Designing an antibody Fv against a bacterial FK506-binding protein

The target was a probable FK506-binding protein from Corynebacterium glutamicum. Its site comprised an aromatic pocket bordered by loops and charged residues. Every structure and effect on binding here came from a prediction model, so each is a plausible guess rather than a measurement.

Target sequence: MEKPQIELPVGPAPEDLVISDIIVGEGAEARPGGEVEVHYVGVDFETGEEFDSSWDRGQTSQFPLNGLIAGWQEGIPGMKVGGRRQLTIPPEAAYGPEGSGHPLSGRTLVFIIDLISA

Starting Fv: VH: QVELVQSGAEVKKPGESLKISCKGSGYTFTTYLLGWVRQAPGKGLEWMGIILPTGGRNRYSPSFQGQVTISADKSISTAYLQWSSLKASDTAMYYCARNGGILIPATLEYWGQGTLVTVSS VL: DIALTQPASVSGSPGQSITISCTGTSSDIGDDLYISWYQQHPGKAPKLMIYEDSKRASGVSNRFSGSKSGNTASLTISGLQAEDEADYYCSSGNEYSLYTVFGGGTKLTVL

Predicted complex (target, then binder):
Amino acid sequence: MEKPQIELPVGPAPEDLVISDIIVGEGAEARPGGEVEVHYVGVDFETGEEFDSSWDRGQTSQFPLNGLIAGWQEGIPGMKVGGRRQLTIPPEAAYGPEGSGHPLSGRTLVFIIDLISA
Amino acid sequence: QVELVQSGAEVKKPGESLKISCKGSGYTFTTYLLGWVRQAPGKGLEWMGIILPTGGRNRYSPSFQGQVTISADKSISTAYLQWSSLKASDTAMYYCARNGGILIPATLEYWGQGTLVTVSS
Amino acid sequence: DIALTQPASVSGSPGQSITISCTGTSSDIGDDLYISWYQQHPGKAPKLMIYEDSKRASGVSNRFSGSKSGNTASLTISGLQAEDEADYYCSSGNEYSLYTVFGGGTKLTVL
Repeated sequence: MEKPQIELPVGPAPEDLVISDIIVGEGAEARPGGEVEVHYVGVDFETGEEFDSSWDRGQTSQFPLNGLIAGWQEGIPGMKVGGRRQLTIPPEAAYGPEGSGHPLSGRTLVFIIDLISA
Repeated sequence: QVELVQSGAEVKKPGESLKISCKGSGYTFTTYLLGWVRQAPGKGLEWMGIILPTGGRNRYSPSFQGQVTISADKSISTAYLQWSSLKASDTAMYYCARNGGILIPATLEYWGQGTLVTVSS
Repeated sequence: DIALTQPASVSGSPGQSITISCTGTSSDIGDDLYISWYQQHPGKAPKLMIYEDSKRASGVSNRFSGSKSGNTASLTISGLQAEDEADYYCSSGNEYSLYTVFGGGTKLTVL
């Protein structure tokens, strides 16, 4: 699989998490609170600027879902290995409102996530 | 090759301003957090804070909040650490270091060579 | 008040195993906090050895291993070699707060 190019959604930032499957996988299903291995890329919804990418590191990332932002915890379960999913995550499900202290606080984030193992 | 190249050593007097730099190469500068770490002579490592060059946003250790300014110029892949008024206690080695990415637990995988700052009368 | 406590020094002979501890409170070394270990030779920048409690950084010998249990993290170096003589620092942090704390450091002497 190759690093996706993100096409930003047209229109205003959504108020709630938006989950969109680009490829539906056929393998093992990610469970709430499980561990996942992913490739991912994240961009700022408003500017289109990339802020993180496992593709640029040249290796997948492995995470316990319970250690990730709420948008991932809610948006990844049900995804199957081999799938590619886009999450559009409002600040309240990401790094919080403006002024919360995180560099991405107040930002709506777009991730494209490939599930490599679950 | 990932490299972090810091500006040269500085000898300053108390009350002077200073801005030191860290230039990143061999990677996409804007997709990684970049942090600053202080090491006073003969002492341990102290985390000062970080910046995400995308958006230019930063976070400071409580010990350094209001004492220094961390900034970046993404057009030249360079981060900065800046004092408006140096104190003798600012004498230390200063390292920049790159984190693994915003979703990766805090790791400082690549380090600059260090910038020695000496503040004396 | 966040603090990670390390012994000031440890020593061992070539070929032996040694363990360096890093102890804090639950707010310093809790389940959602990750421990990293850094090696620093005199006059050099620190080098990442272990991240996410137990994962070895790229190019790091399998003689180095990390673990975390309760409020204590440990770095174990097996098959001790002269080049392992250095200062070792633990650190604690997570991706949510991005606040990072270093331990005070441990000087390892190889006799």

Antibody residues carry H: (heavy chain) or L: (light chain), and target residues have no prefix. Numbering is sequential along each chain. Initially, H:Leu103 in CDR-H3 sat among Tyr40, Phe63, Trp72 and Phe111, while CDR-H2 and CDR-L3 met the loop around Pro103. Each design was made from, and compared with, the best so far, called the parent.

1. Changing H: glycine 101 to glutamate and L: tyrosine 96 to histidine strengthened predicted binding, and both were kept. In CDR-H3, where glycine had made little contact, glutamate formed a salt bridge with Arg57, hydrogen-bonded to Ser61 and lay against Phe63. In CDR-L3, histidine gave up tyrosine's backbone hydrogen bonds along Gly67 to Ile69. The pose also shifted, and neither change could be credited alone.

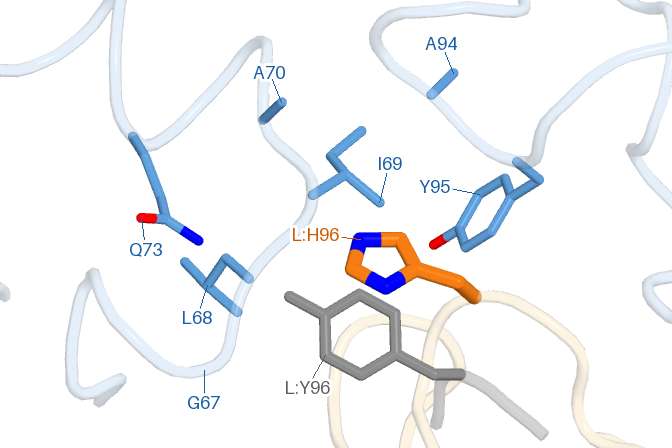
L: tyrosine 96 to histidine near Gly67, Leu68, Ile69 and Tyr95, with the old side chain gray, the new one orange and target residues blue. Dashes in these pictures mark polar contacts in a single prediction; the text follows the consensus of the predictions, so the two can differ.

2. With H: threonine 54 to alanine, the design was predicted to bind slightly better and became the parent. Both CDR-H2 side chains rested on Glu49 and Phe51, suggesting that the hydroxyl was dispensable. Nearby, H:Arg57 switched its salt bridge from Asp44 to Glu98 and gained hydrogen bonds to the Pro103 and Ser105 backbone.

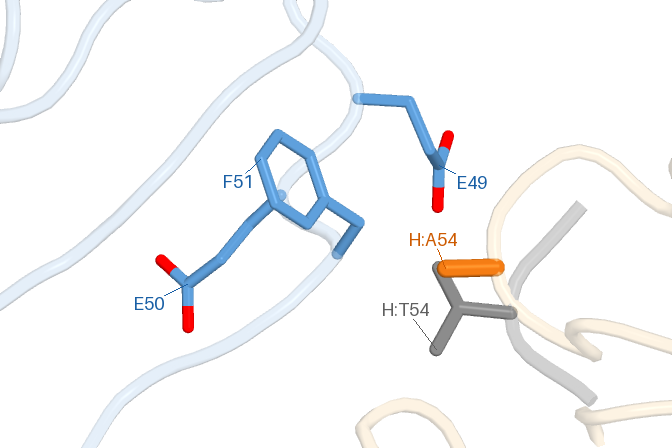
H: threonine 54 to alanine beside Glu49, Glu50 and Phe51.

3. Changing L: leucine 98 to alanine made binding more likely, by the model, and was carried forward. This CDR-L3 residue kept its contact with His102 and added a backbone-to-backbone hydrogen bond with Gly101. The smaller side chain probably let the main chains approach.

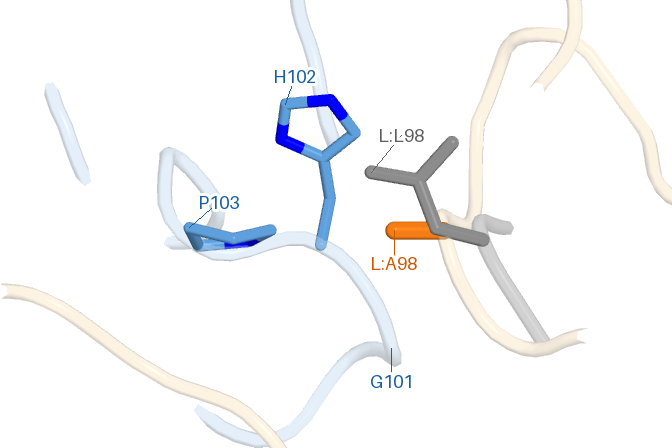
L: leucine 98 to alanine near Gly101, His102 and Pro103.

4. Changing H: isoleucine 104 to arginine left predicted binding about the same, so the parent stayed. Arginine preserved this CDR-H3 position's packing against Phe63 and hydrogen-bonded to the Gln62 backbone. The cost of ordering a flexible side chain may have offset that bond.

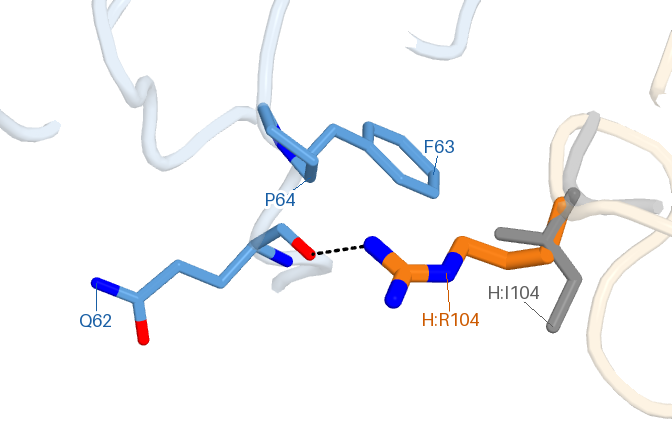
H: isoleucine 104 to arginine beside Gln62, Phe63 and Pro64.

5. The design with L: glycine 93 to glutamine was predicted to bind much like the parent and was set aside. Neither residue made lasting contact from this CDR-L3 position, although H:Arg57 traded Glu98 for Asp44 elsewhere.

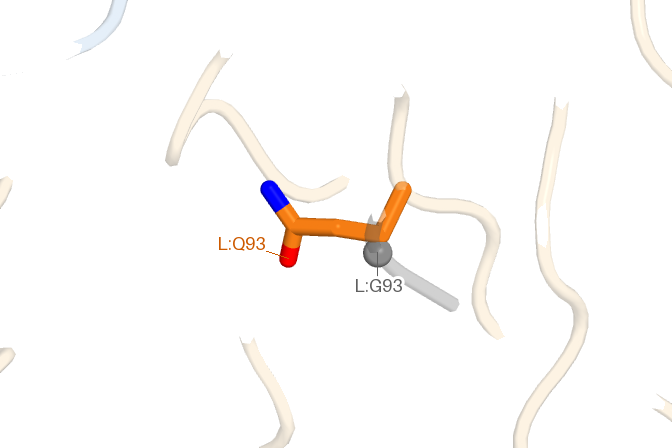
L: glycine 93 to glutamine, with no target residue near enough to draw.

6. After changing H: threonine 31 to valine and H: leucine 52 to tyrosine, predicted binding was far weaker, and both were dropped. Threonine in CDR-H1 had lain against Phe51 and Asp52, and leucine in CDR-H2 against Pro103 and Leu104. The model could not place the altered antibody reliably. Crowding by tyrosine was plausible, but the pairing left the cause open.

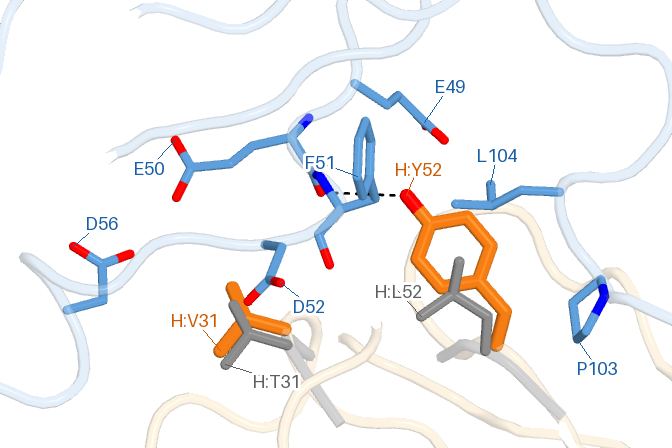
H: leucine 52 to tyrosine and H: threonine 31 to valine, with Phe51, Asp52, Pro103 and Leu104.

7. Changing L: histidine 96 to proline hardly altered predicted binding and was not kept. Histidine had only grazed Ala94, Tyr95 and His102. Proline settled against Tyr95, but H:Leu103 lost Phe111, perhaps cancelling the gain.

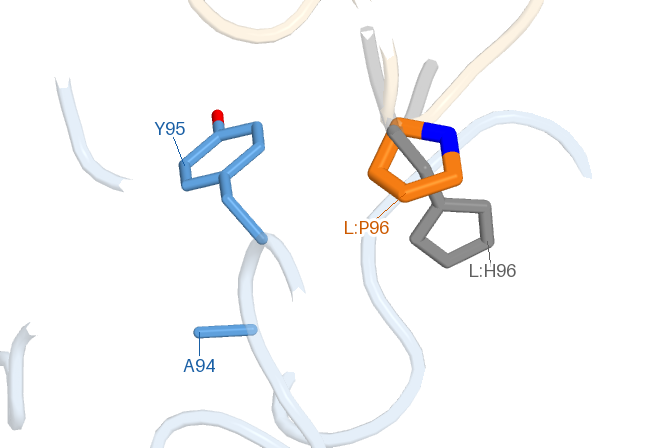
L: histidine 96 to proline beside Ala94 and Tyr95.

8. With H: threonine 31 to serine, binding was about as likely, by the model, and the parent remained. Removing the methyl group loosened contact with Phe51 and Asp52, while L:Glu95 gained hydrogen bonds to the Leu68 and Ile69 backbone. The lost packing seemed either minor or compensated.

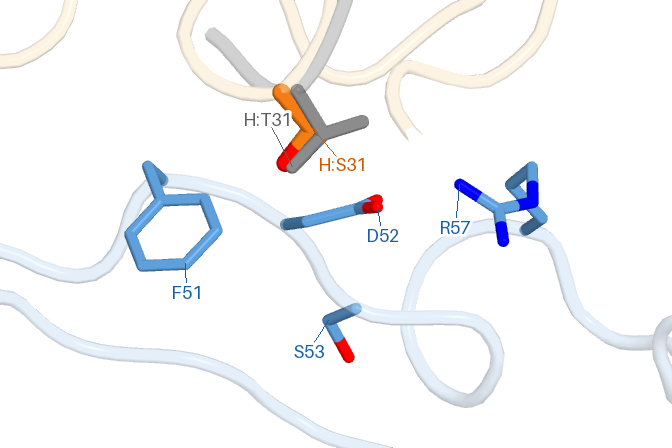
H: threonine 31 to serine near Phe51, Asp52 and Ser53.

9. Changing H: isoleucine 50 to leucine made no clear difference to predicted binding, so isoleucine stayed. Both isomers met Pro103 from CDR-H2, suggesting that this nonpolar contact tolerated either shape.

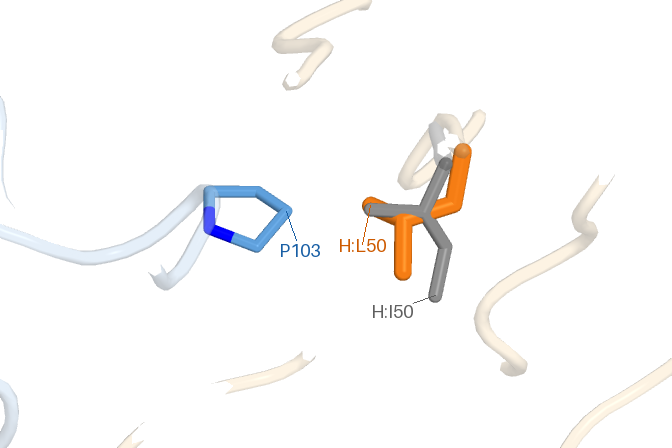
H: isoleucine 50 to leucine beside Pro103.

10. The design with H: glutamate 101 to methionine was predicted to bind about equally well and was not adopted. Methionine lost the Arg57 salt bridge and Ser61 hydrogen bond but still lay along Arg57 and Phe63. A long neutral side chain, being cheaper to remove from water, could apparently stand in for the charged one.

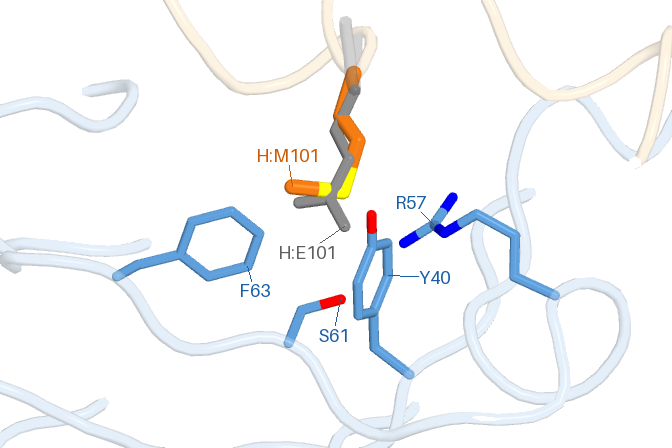
H: glutamate 101 to methionine among Tyr40, Arg57, Ser61 and Phe63.

11. The design with H: glutamate 101 to valine was predicted to bind worse and was discarded. Valine also touched Arg57 and Phe63 without the polar bonds, and H:Arg59 lost hydrogen bonds to Ser100 and Ser105. Since methionine had been tolerated, valine's short, branched shape was a likelier cause than lost charge alone.

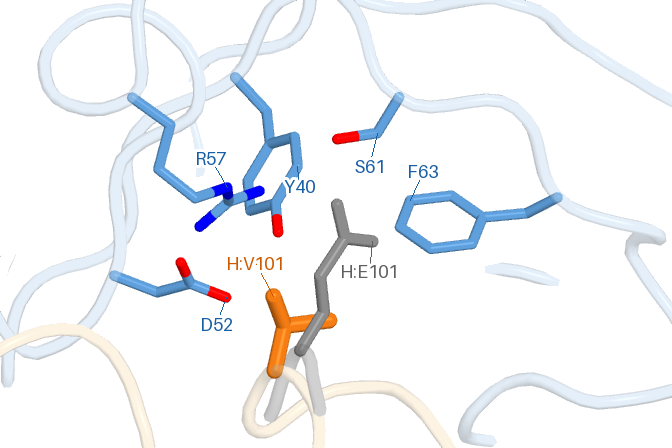
H: glutamate 101 to valine near Asp52, Arg57, Ser61 and Phe63.

12. Changing L: glutamate 95 to leucine gave slightly stronger predicted binding and a new parent. Glutamate had merely brushed Gly67, Ile69 and Tyr95 from CDR-L3. Leucine nestled against Leu68 and Ile69, a nonpolar patch that presumably suited it better.

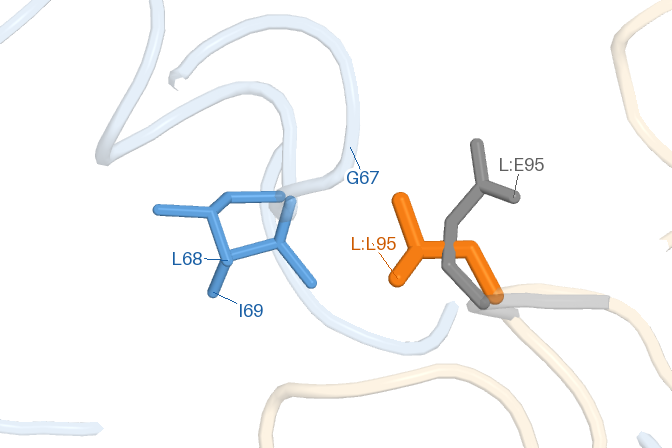
L: glutamate 95 to leucine beside Gly67, Leu68 and Ile69.

13. Together, H: arginine 59 to glutamine and H: leucine 103 to isoleucine left predicted binding roughly level, and neither was kept. In CDR-H2, glutamine retained only the Gly101 contact, losing arginine's hydrogen bonds and Glu98 salt bridge. In the pocket, isoleucine exchanged Tyr40 for Leu68 and Ile69, and its backbone hydrogen-bonded to Asp52. Gains and losses may have balanced.

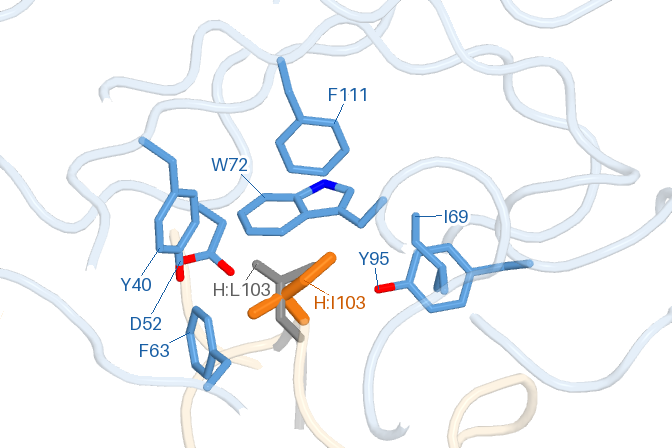
H: leucine 103 to isoleucine among Tyr40, Phe63, Ile69, Trp72 and Phe111.

14. Together, H: asparagine 58 to threonine and L: tyrosine 99 to aspartate made binding more likely, by the model, and both entered the parent. Threonine in CDR-H2 skimmed Pro103, where asparagine had made no stable contact. Aspartate in CDR-L3, like tyrosine, scarcely reached Gly101. Elsewhere, H:Leu52 gained Pro103 and L:Ser97 bonded to the Gly101 backbone, but H:Arg59 lost its salt bridge and backbone bonds. These contacts did not clearly explain the result.

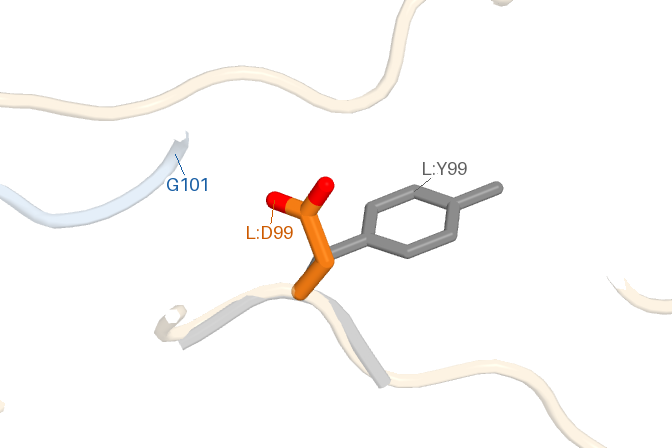
L: tyrosine 99 to aspartate near Gly101.

15. With H: leucine 33 to methionine and H: alanine 54 to methionine, predicted binding was weaker, so the parent stood. H:Met33 in CDR-H1 added His102 to leucine's Pro103 contact, while H:Met54 met Glu49 and Phe51 as alanine had. H:Arg57 lost its hydrogen bond to Pro103, and H:Arg59 its packing there. Extra bulk may have displaced CDR-H2, outweighing new CDR-H3 contacts, but neither change was isolated.

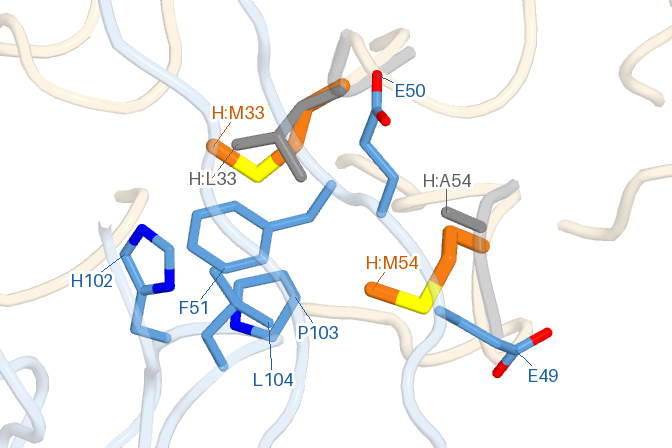
H: alanine 54 to methionine and H: leucine 33 to methionine, with Glu49, Phe51, His102 and Pro103.

16. Pairing L: leucine 95 to arginine with L: histidine 96 to phenylalanine gave similar predicted binding, and neither was adopted. Arginine kept leucine's contacts with Gly67 and Leu68 and added hydrogen bonds to the Asn66 and Leu68 backbone. Phenylalanine stayed as peripheral as histidine. Lost contacts at H:Ala54 and L:Ser97 may have offset the new bonds.

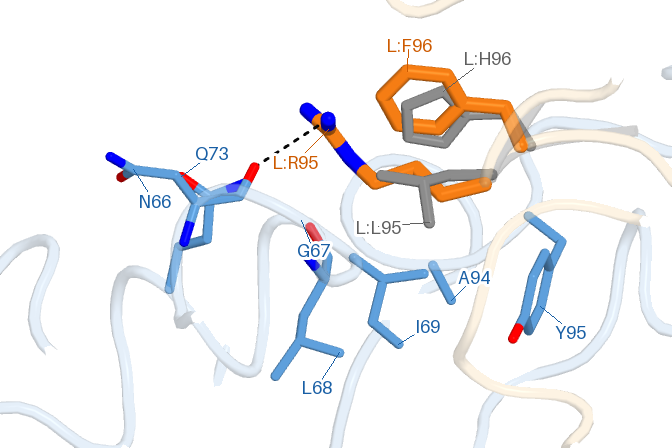
L: leucine 95 to arginine and L: histidine 96 to phenylalanine, with Asn66, Gly67, Leu68 and Tyr95.

17. Changing H: arginine 59 to asparagine left predicted binding essentially unchanged, and arginine stayed. Asparagine preserved the contacts with Gly101 and Pro103 and hydrogen-bonded to the Gly101 backbone, so positive charge seemed unnecessary here.

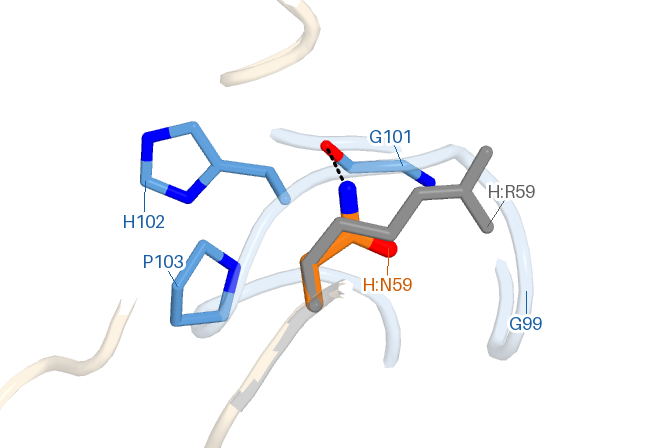
H: arginine 59 to asparagine near Gly101, His102 and Pro103.

18. With H: glycine 55 to leucine, the design was predicted to bind slightly better and replaced the parent. Glycine had hardly reached Glu49 from CDR-H2, whereas leucine lay against Asp44 and Glu49, the latter no longer touching H:Ala54. Covering these acidic residues' carbon atoms may have added a little packing.

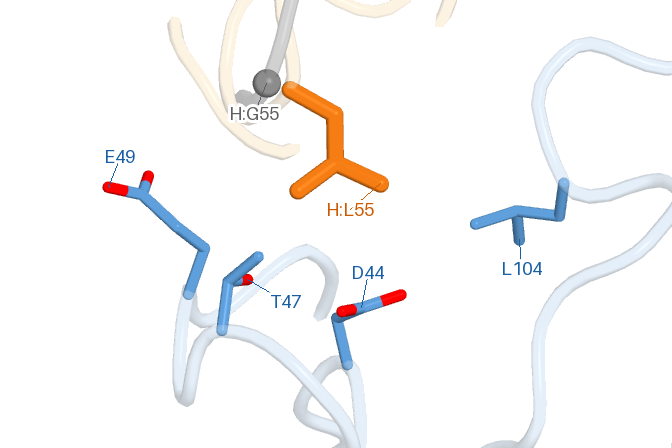
H: glycine 55 to leucine near Asp44, Thr47, Glu49 and Leu104.

Design 18 was the best overall, with a confidently modelled interface and far stronger predicted binding than the start. It carried H:Ala54, H:Leu55, H:Thr58, H:Glu101, L:Leu95, L:His96, L:Ala98 and L:Asp99.

Final Fv: VH: QVELVQSGAEVKKPGESLKISCKGSGYTFTTYLLGWVRQAPGKGLEWMGIILPALGRTRYSPSFQGQVTISADKSISTAYLQWSSLKASDTAMYYCARNGEILIPATLEYWGQGTLVTVSS VL: DIALTQPASVSGSPGQSITISCTGTSSDIGDDLYISWYQQHPGKAPKLMIYEDSKRASGVSNRFSGSKSGNTASLTISGLQAEDEADYYCSSGNLHSADTVFGGGTKLTVL

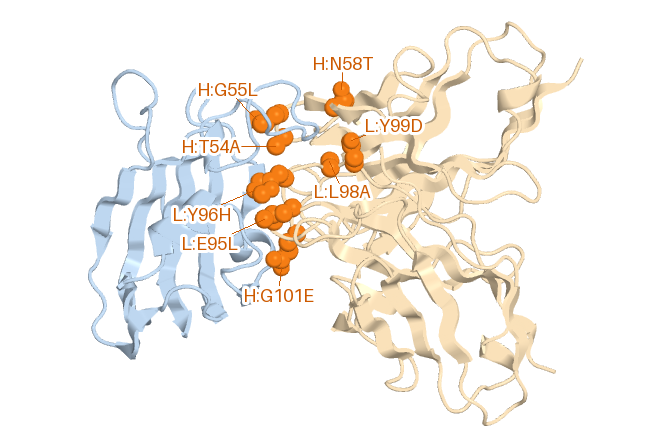
The final complex, with the target pale blue, the antibody pale orange and side chains that differ from the start as orange spheres.

The predictions favored a binder centred on CDR-H3, with an aliphatic side chain at H:103 in the aromatic pocket, H:Ile102 against Phe51 and H:104 against Phe63. At H:101 they preferred a long, unbranched residue beside Arg57, either glutamate or methionine. Around that core, the favored design held Pro103 and Leu104 with nonpolar H:Leu33, H:Ile50 and H:Leu52, and paired Glu98 with H:Arg57 and Glu49 with H:Lys74.

The predictions also favored a small residue at L:98, where backbone met backbone, and more mildly alanine at H:54 and leucine at H:55 and L:95. They argued against valine at H:101, paired methionines at H:33 and H:54, and especially H:Val31 combined with H:Tyr52. Extra hydrogen bonds at the rim often brought no predicted gain, so fit appeared to matter more than adding polar contacts.